Researcher: The target is the ATP-dependent RNA helicase YfmL from Streptococcus oralis: MQVDQRHRVDMLRKLAHVEDFRGLVFFNSLSDLGSVEEKLQYRDILAVSLASDVNVKFRKVILEKFKDNQLTLLLATDLLARGIDINNLECVVNFDVPRDMETYTHRSGRTGRMGKEGYVITLVTHPEELKKLKKFASVREIVLKNQELYIK

The starting minibinder is: MKLSVLQKKAKKLLEKLKKGEILYAGEGVFLIYKDGKAYVAESAEGKNAVEIKTNSQLLRLVIVSSEFIPVTEENVEEFENQ

A model of the two together, with the target as the first chain:
């Protein structure tokens, strides 16, 4: 388990180094989100979570900075992202495979807009995860080469 | 922007708190330091204080707030009425 998280963190780190990459990253658990936030920041990646703070207005400022490309990664759980007006994103990343189809659909619905396509990237480290993901959607492999993203 | 610049701001922020300064971060948010721990609070006296436990939590504050204003007898009531 801990080994699997480190592998997914390394995948996410490599994605974050793609030029002009920015994405909303979804986690199944808040504890994993916190751990990964620290690890990414240790690696000089500007990753910030939508964690609860004393003042909910600070959450809105974080969202505005993300929309203005001042943050590379915005980290959230499904609960943290609920009721937040974040839509028309170019990229959503599933750090964990969504637990069910409804969750997958809600996370994926934050990408894309009329006239432009969005990307949903799911980090998979185990064959069972890939099998589960294929029940939700058509899956295409992506390749990260020379800090550029390619779709197979 | 640059994470290294933000980390330096966070370090300076903590240094001011350790010296006993109470800082206002806007939106009714106060920063205090007590018993070796930093807190986010709703008043200069520490109402509803929540500890800042990690560097990531401190960094988040630096990202969100453009400035941290020392709280004085002359401005405390204004800040607490927001």
């Amino acid at each position: 388990m801990q080994v699997d998280q480190r592998h997914r963190v390394d995948m996410l780190r490599k994605l974050a180094h793609v030029e002009d990459f920015r994405g909303l990253v979804f986690f199944n658990s808040l504890s994993d989100l916190g751990s990964v936030e620290e690890k990414l920041q240790y690696r000089d990646i500007l990753a910030v979570s939508l964690a609860s703070d004393v003042n909910v207005k600070f959450r809105k400022v974080i969202l505005e900075k993300f929309k203005d490309n001042q943050l590379t990664l915005l980290l959230a759980t499904d609960l943290l992202a609920r009721g937040i007006d974040i839509n028309n994103l170019e990229c959503v990343v599933n750090f964990d495979v969504p637990r069910d189809m409804e969750t997958y659909t809600h996370r994926s619905g934050r990408t894309g807009r009329m006239g432009k396509e969005g990307y949903v990237i799911t980090l998979v480290t185990h064959p069972e995860e890939l099998k589960k993901l294929k029940k939700f959607a058509s899956v295409r492999e992506i390749v990260l080469k020379n800090q550029e993203l390619y779709i197979k | 922007m640059k994470l290294s610049v933000l980390q330096k701001k966070a370090k300076k922020l903590l240094e001011k708190l350790k010296k006993g300064e109470i800082l206002y971060a806007g939106e009714g948010v106060f920063l205090i330091y007590k018993d070796g721990k930093a807190y986010v609070a709703e008043s200069a006296e520490g109402k509803n204080a929540v500890e800042i436990k990690t560097n990531s939590q401190l960094l988040r504050l630096v990202i969100v707030s453009s400035e941290f204003i020392p709280v004085t007898e002359e401005n405390v009531e204004e800040f607490e009425n927001q």

Modeller: All structures and binding effects discussed here are predicted rather than measured.

Researcher: The first step changes binder valine 40 to leucine, at a strand position touching target Val54. I need a binder at least as good as the start. Does this clear that bar?

Modeller: Yes, it is predicted to match it. Leu40 makes no steady target contact, so the extra length apparently adds nothing, and valine stays.

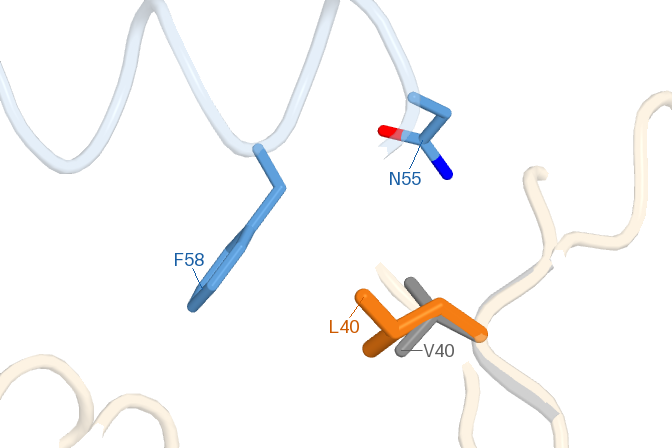
Valine 40 to leucine, with the old side chain gray, the new one orange, and target Asn55 and Phe58 blue. Dashes in these pictures mark polar contacts in a single prediction; the discussion ignores those that don't recur across predictions.

Researcher: Ile63, in the binder's second helix, rests against target Lys65. Weaker or stronger with isoleucine 63 to glutamate?

Modeller: Far weaker, by prediction, with no reliable binding arrangement. Despite the nearby lysine, a charge probably cannot substitute for hydrophobic packing here.

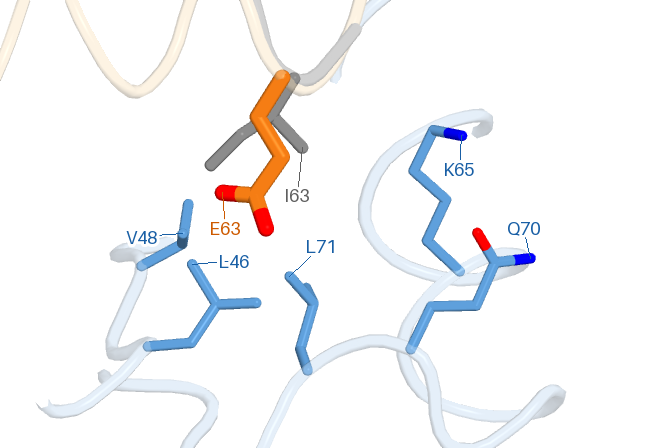
Isoleucine 63 to glutamate, overlaid on the earlier pose near target Leu46, Val48 and Lys65.

Researcher: Binder Gly28 grazes target Asn55, while Val64 contacts target Phe58, Val61 and Ile62. Does glycine 28 to phenylalanine with valine 64 to aspartate hold on more tightly?

Modeller: Seemingly not; the predicted grip loosens greatly, and no dependable pose emerges. Burying aspartate in a hydrophobic patch is a plausible cause, though neither replacement is isolated.

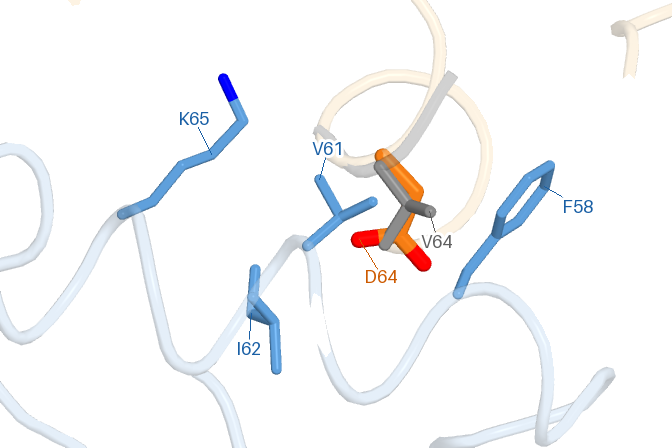
Valine 64 to aspartate beside target Phe58, Val61 and Ile62.

Researcher: Binder loop residue Glu27 forms a salt bridge with target Lys57 and contacts Asn55 and Phe58. Is glutamate 27 to isoleucine at least as good?

Modeller: Yes, about equal in the predictions, and it is not kept. Ile27 still meets target Lys57 and Phe58, with a backbone hydrogen bond to Lys57, suggesting the salt bridge is dispensable.

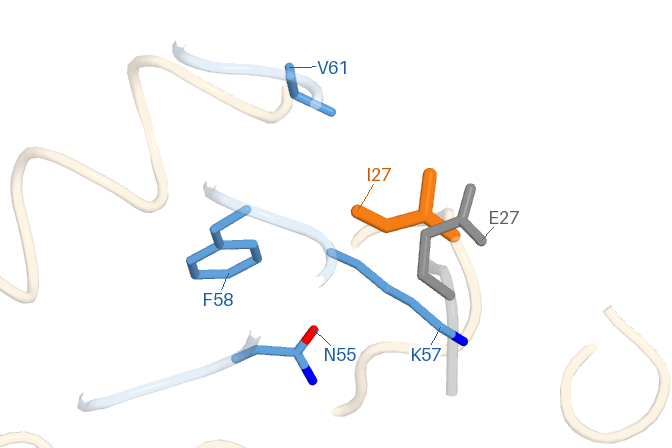
Glutamate 27 to isoleucine beside target Lys57 and Phe58.

Researcher: Binder Arg60, in the second helix, pairs with target Glu37 and Asp53, touches Val48 and hydrogen-bonds to Ser49. Weaker or stronger with glutamate 27 to alanine plus arginine 60 to proline?

Modeller: Neither, as modelled, so both are dropped. Pro60 loses those interactions, but the binder shifts and Ala27 reaches target Lys60, Val61 and Glu64, perhaps compensating.

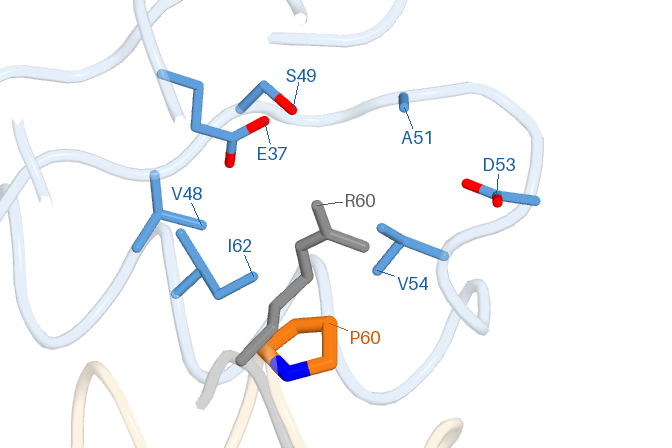
Arginine 60 to proline near target Glu37, Asp53 and Val54.

Researcher: Binder Leu3 lies against target Gln41 and Asp44. Does leucine 3 to isoleucine tighten the hold?

Modeller: Seemingly not; the computed grip stays similar, and leucine remains. Ile3 adds target Ile45 and Leu46, but packing lost elsewhere may offset that.

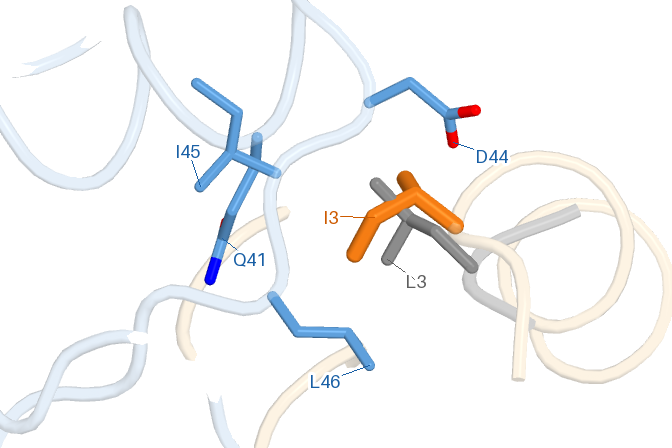
Leucine 3 to isoleucine beside target Gln41, Asp44, Ile45 and Leu46.

Researcher: Binder loop residue Glu42 brushes target Val54. Does glutamate 42 to proline keep up with the best design so far?

Modeller: Yes, a predicted tie, so nothing changes. Pro42 has no lasting target contact, and probably little was there to lose.

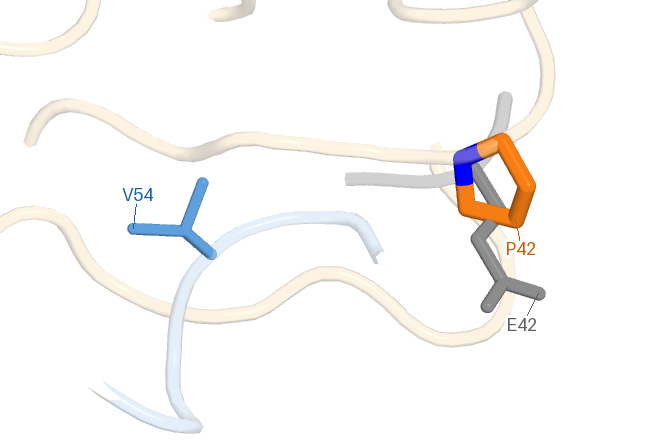
Glutamate 42 to proline near target Val54.

Researcher: Returning to the binder's salt-bridging residues, weaker or stronger with glutamate 27 to lysine plus arginine 60 to leucine?

Modeller: Neither is expected, and the start stands. Lys27 meets target Val61, Leu60 meets target Val54, Asn55 and Ile62, and binder Glu42 pairs with target Lys57. These may balance the lost bridges.

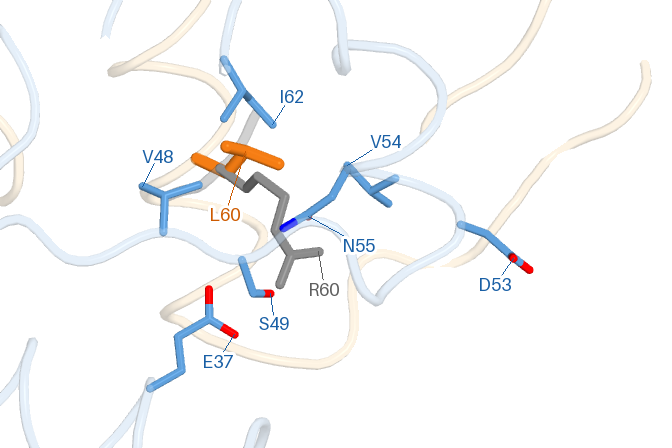
Arginine 60 to leucine near target Val54, Asn55 and Ile62.

Researcher: Binder Leu31 has no steady target contact; Ser56, in the second helix, touches target Glu37 and hydrogen-bonds to Gln41. Does leucine 31 to alanine with serine 56 to isoleucine grip more tightly?

Modeller: Seemingly yes; predicted binding improves, and both carry forward. The pose shifts, with Ile56 against target Glu37 and Glu38, probably covering their side-chain carbons. Ala31 stays off the interface but could influence the fold, so neither gets sole credit.

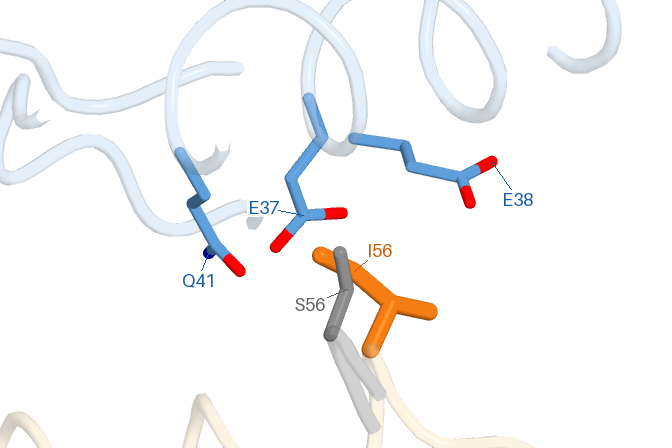
Serine 56 to isoleucine beside target Glu37, Glu38 and Gln41.

Researcher: Binder Arg60 still bridges target Glu37 and Asp53. Does arginine 60 to phenylalanine clear the new bar?

Modeller: No, it is predicted to fall far short, without a trustworthy pose. Proline and leucine were tolerated alongside other replacements, so the bulky ring or the shifted interface may matter beyond the lost charge.

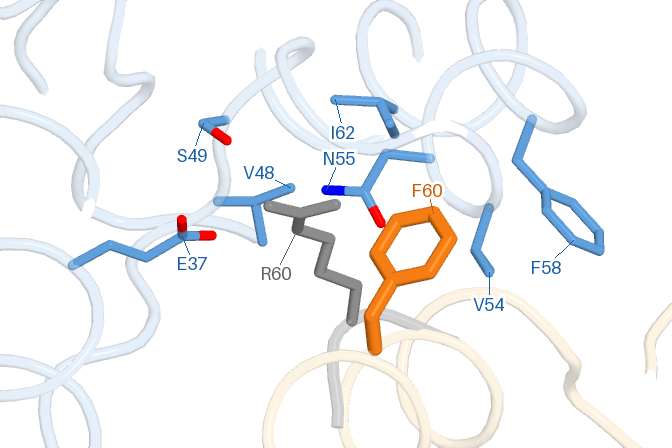
Arginine 60 to phenylalanine near target Glu37, Val48 and Phe58.

Researcher: Binder strand residue Val29 contacts target Lys57 and Phe58. Weaker or stronger with valine 29 to leucine?

Modeller: Stronger, by prediction, and it is kept. Leu29 also reaches target Val61, while binder Ser4 and the backbone of Val5 and Leu6 gain hydrogen bonds to target Asp44. Both the longer reach and those distant bonds may help.

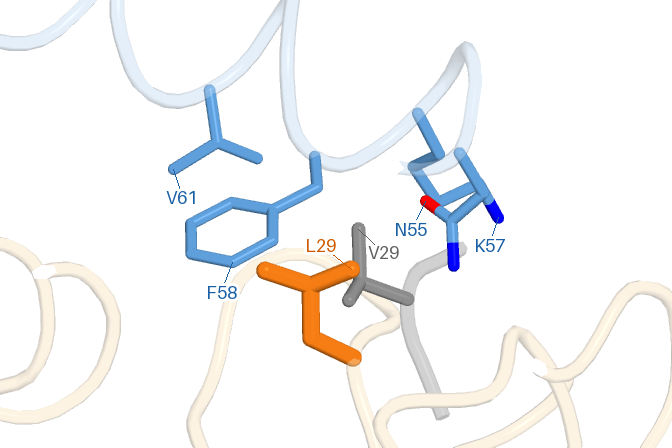
Valine 29 to leucine beside target Lys57, Phe58 and Val61.

Researcher: Binder Arg60 retains its salt bridges, and Val64 its hydrophobic patch. Does arginine 60 to histidine with valine 64 to alanine hold more tightly?

Modeller: Seemingly not; the modelled grip loosens sharply. In a shifted pose, His60 hydrogen-bonds to target Glu37 and Ser52 without salt bridges, and Ala64 misses target Ile62. Either shortening could be responsible.

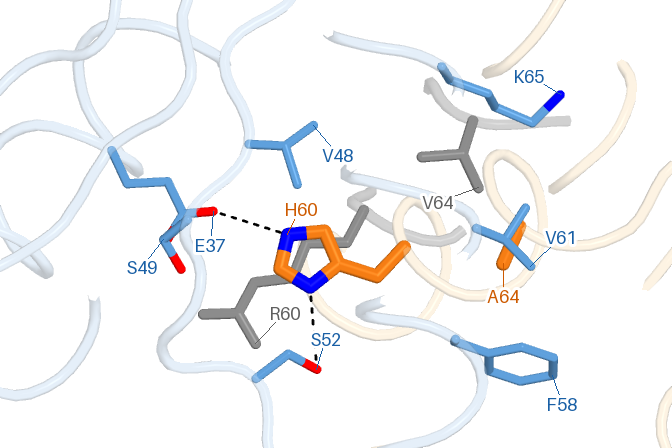
Arginine 60 to histidine and valine 64 to alanine near target Glu37, Ser52 and Phe58.

Researcher: Binder Ile63 now nestles against target Gln41, Leu46 and Val48. Does isoleucine 63 to leucine at least match the best design so far?

Modeller: No, predicted binding is far poorer, and its placement is uncertain. Leucine is similarly hydrophobic, so isoleucine's branching probably matters.

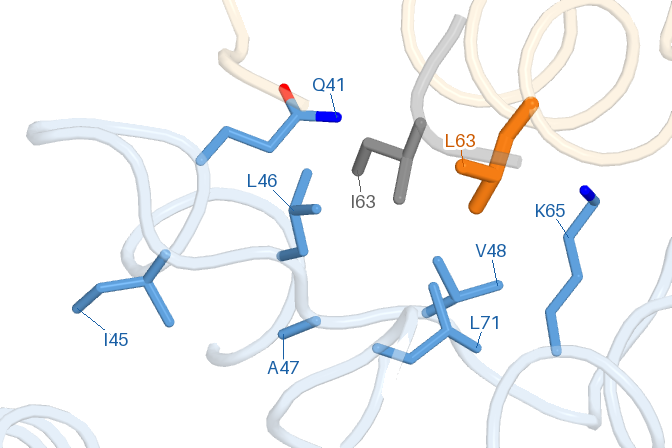
Isoleucine 63 to leucine near target Gln41, Leu46 and Val48.

Researcher: On the same helix, binder Leu61 leans on target Phe58. Weaker or stronger with leucine 61 to threonine?

Modeller: Weaker, as computed. Thr61 only skims the ring, and is likely too short and polar to cover it.

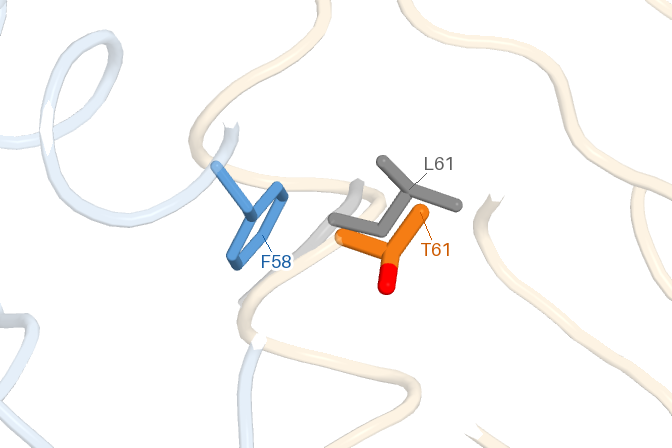
Leucine 61 to threonine beside target Phe58.

Researcher: Binder Glu27 now touches target Val61, near the like-charged Glu64; Leu29 covers target Lys57, Phe58 and Val61. Does glutamate 27 to tryptophan with leucine 29 to phenylalanine tighten the grip?

Modeller: Seemingly not; it is predicted to loosen greatly. Trp27 meets target Val61 and Lys65, and Phe29 meets target Asn55, Lys57 and Phe58, but binder Val40 and Glu42 lose contacts. One or both rings may crowd the interface.

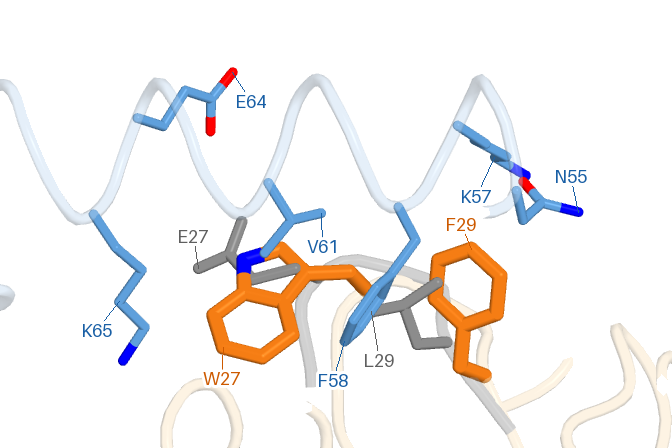
Glutamate 27 to tryptophan and leucine 29 to phenylalanine near target Phe58, Val61 and Lys65.

Researcher: Binder Ser65, just past the second helix, lacks a steady target partner. Does serine 65 to phenylalanine meet the bar?

Modeller: Yes, and it is predicted to surpass it, so it carries forward. Phe65 settles against target Phe58 and Val61, probably burying more hydrophobic surface.

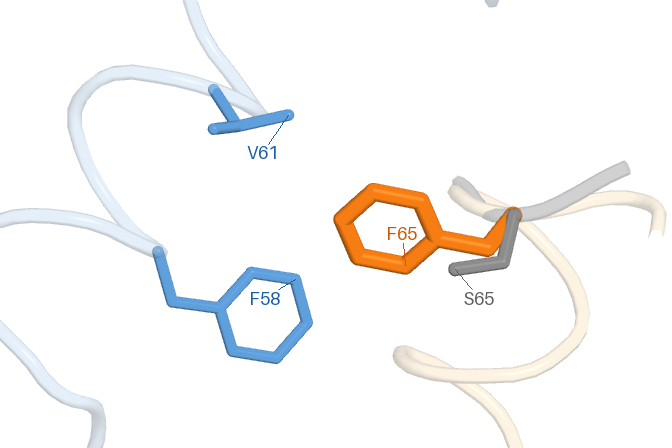
Serine 65 to phenylalanine beside target Phe58 and Val61.

Researcher: Binder loop residue Thr72 sits off the interface. Weaker or stronger with threonine 72 to aspartate?

Modeller: Neither, by prediction, so threonine stays. Asp72 is presumably too distant from the target to matter.

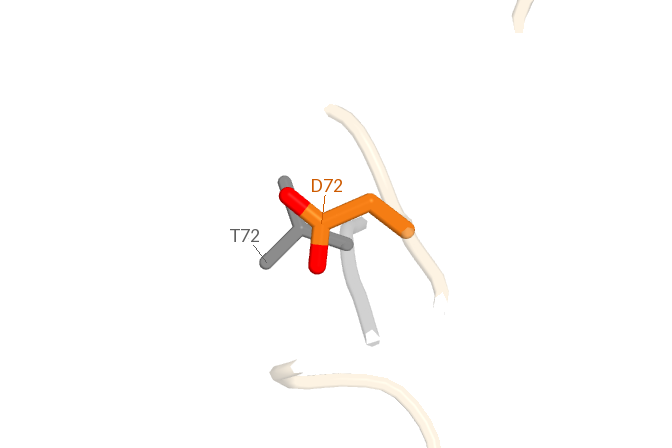
Threonine 72 to aspartate, with no target residue close enough to draw.

Researcher: Binder Ser4 hydrogen-bonds to target Asp44. Does serine 4 to arginine hold on more tightly?

Modeller: Seemingly not; the expected grip loosens. Arg4 finds no stable partner, and binder Val5 and Leu6 lose their backbone bonds to target Asp44. Small serine probably lets that aspartate approach the start of the binder's first helix.

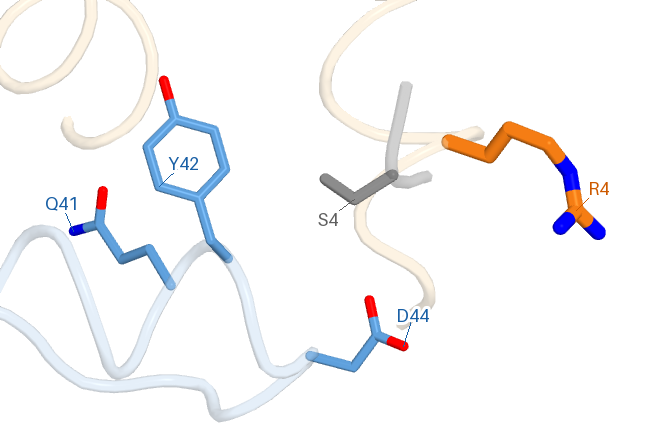
Serine 4 to arginine near target Gln41, Tyr42 and Asp44.

Researcher: Which design is best overall?

Modeller: It combines valine 29 to leucine, leucine 31 to alanine, serine 56 to isoleucine and serine 65 to phenylalanine. It is predicted to bind far better than the start, with a confidently modelled interface: MKLSVLQKKAKKLLEKLKKGEILYAGEGLFAIYKDGKAYVAESAEGKNAVEIKTNIQLLRLVIVFSEFIPVTEENVEEFENQ

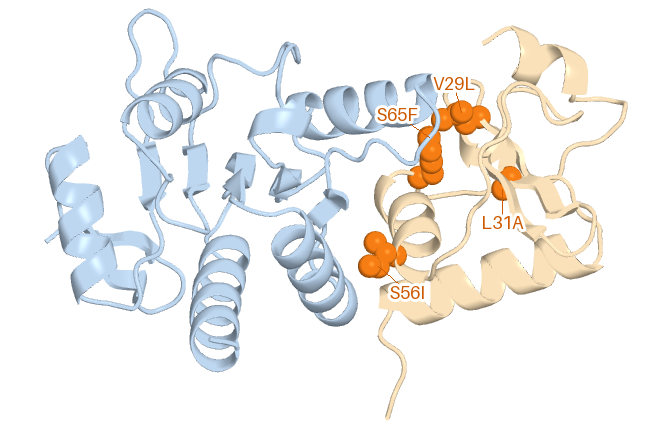
The final complex, with the target pale blue, the binder pale orange and the changed side chains as orange spheres.

Researcher: What does this target want from a binder?

Modeller: The predictions favor hydrophobic cover around target Phe58 and Val61, supplied by binder Leu29, Leu61, Val64 and Phe65. They also favor binder Ile63 against target Leu46 and Val48, and Ile56, introduced with Ala31, against target Glu37 and Glu38. Among polar contacts, they favor binder Ser4 and its neighboring backbone holding target Asp44 and, in this pose, Arg60 bridging target Glu37 and Asp53.

They argue against glutamate or even leucine at binder position 63, threonine at 61, phenylalanine at 60 and arginine at 4. Paired replacements also cast doubt on aspartate or alanine at 64, and on large rings at both 27 and 29. Shape appears to count as much as chemistry: neither an opposite charge nor extra hydrophobic bulk reliably improves predicted binding.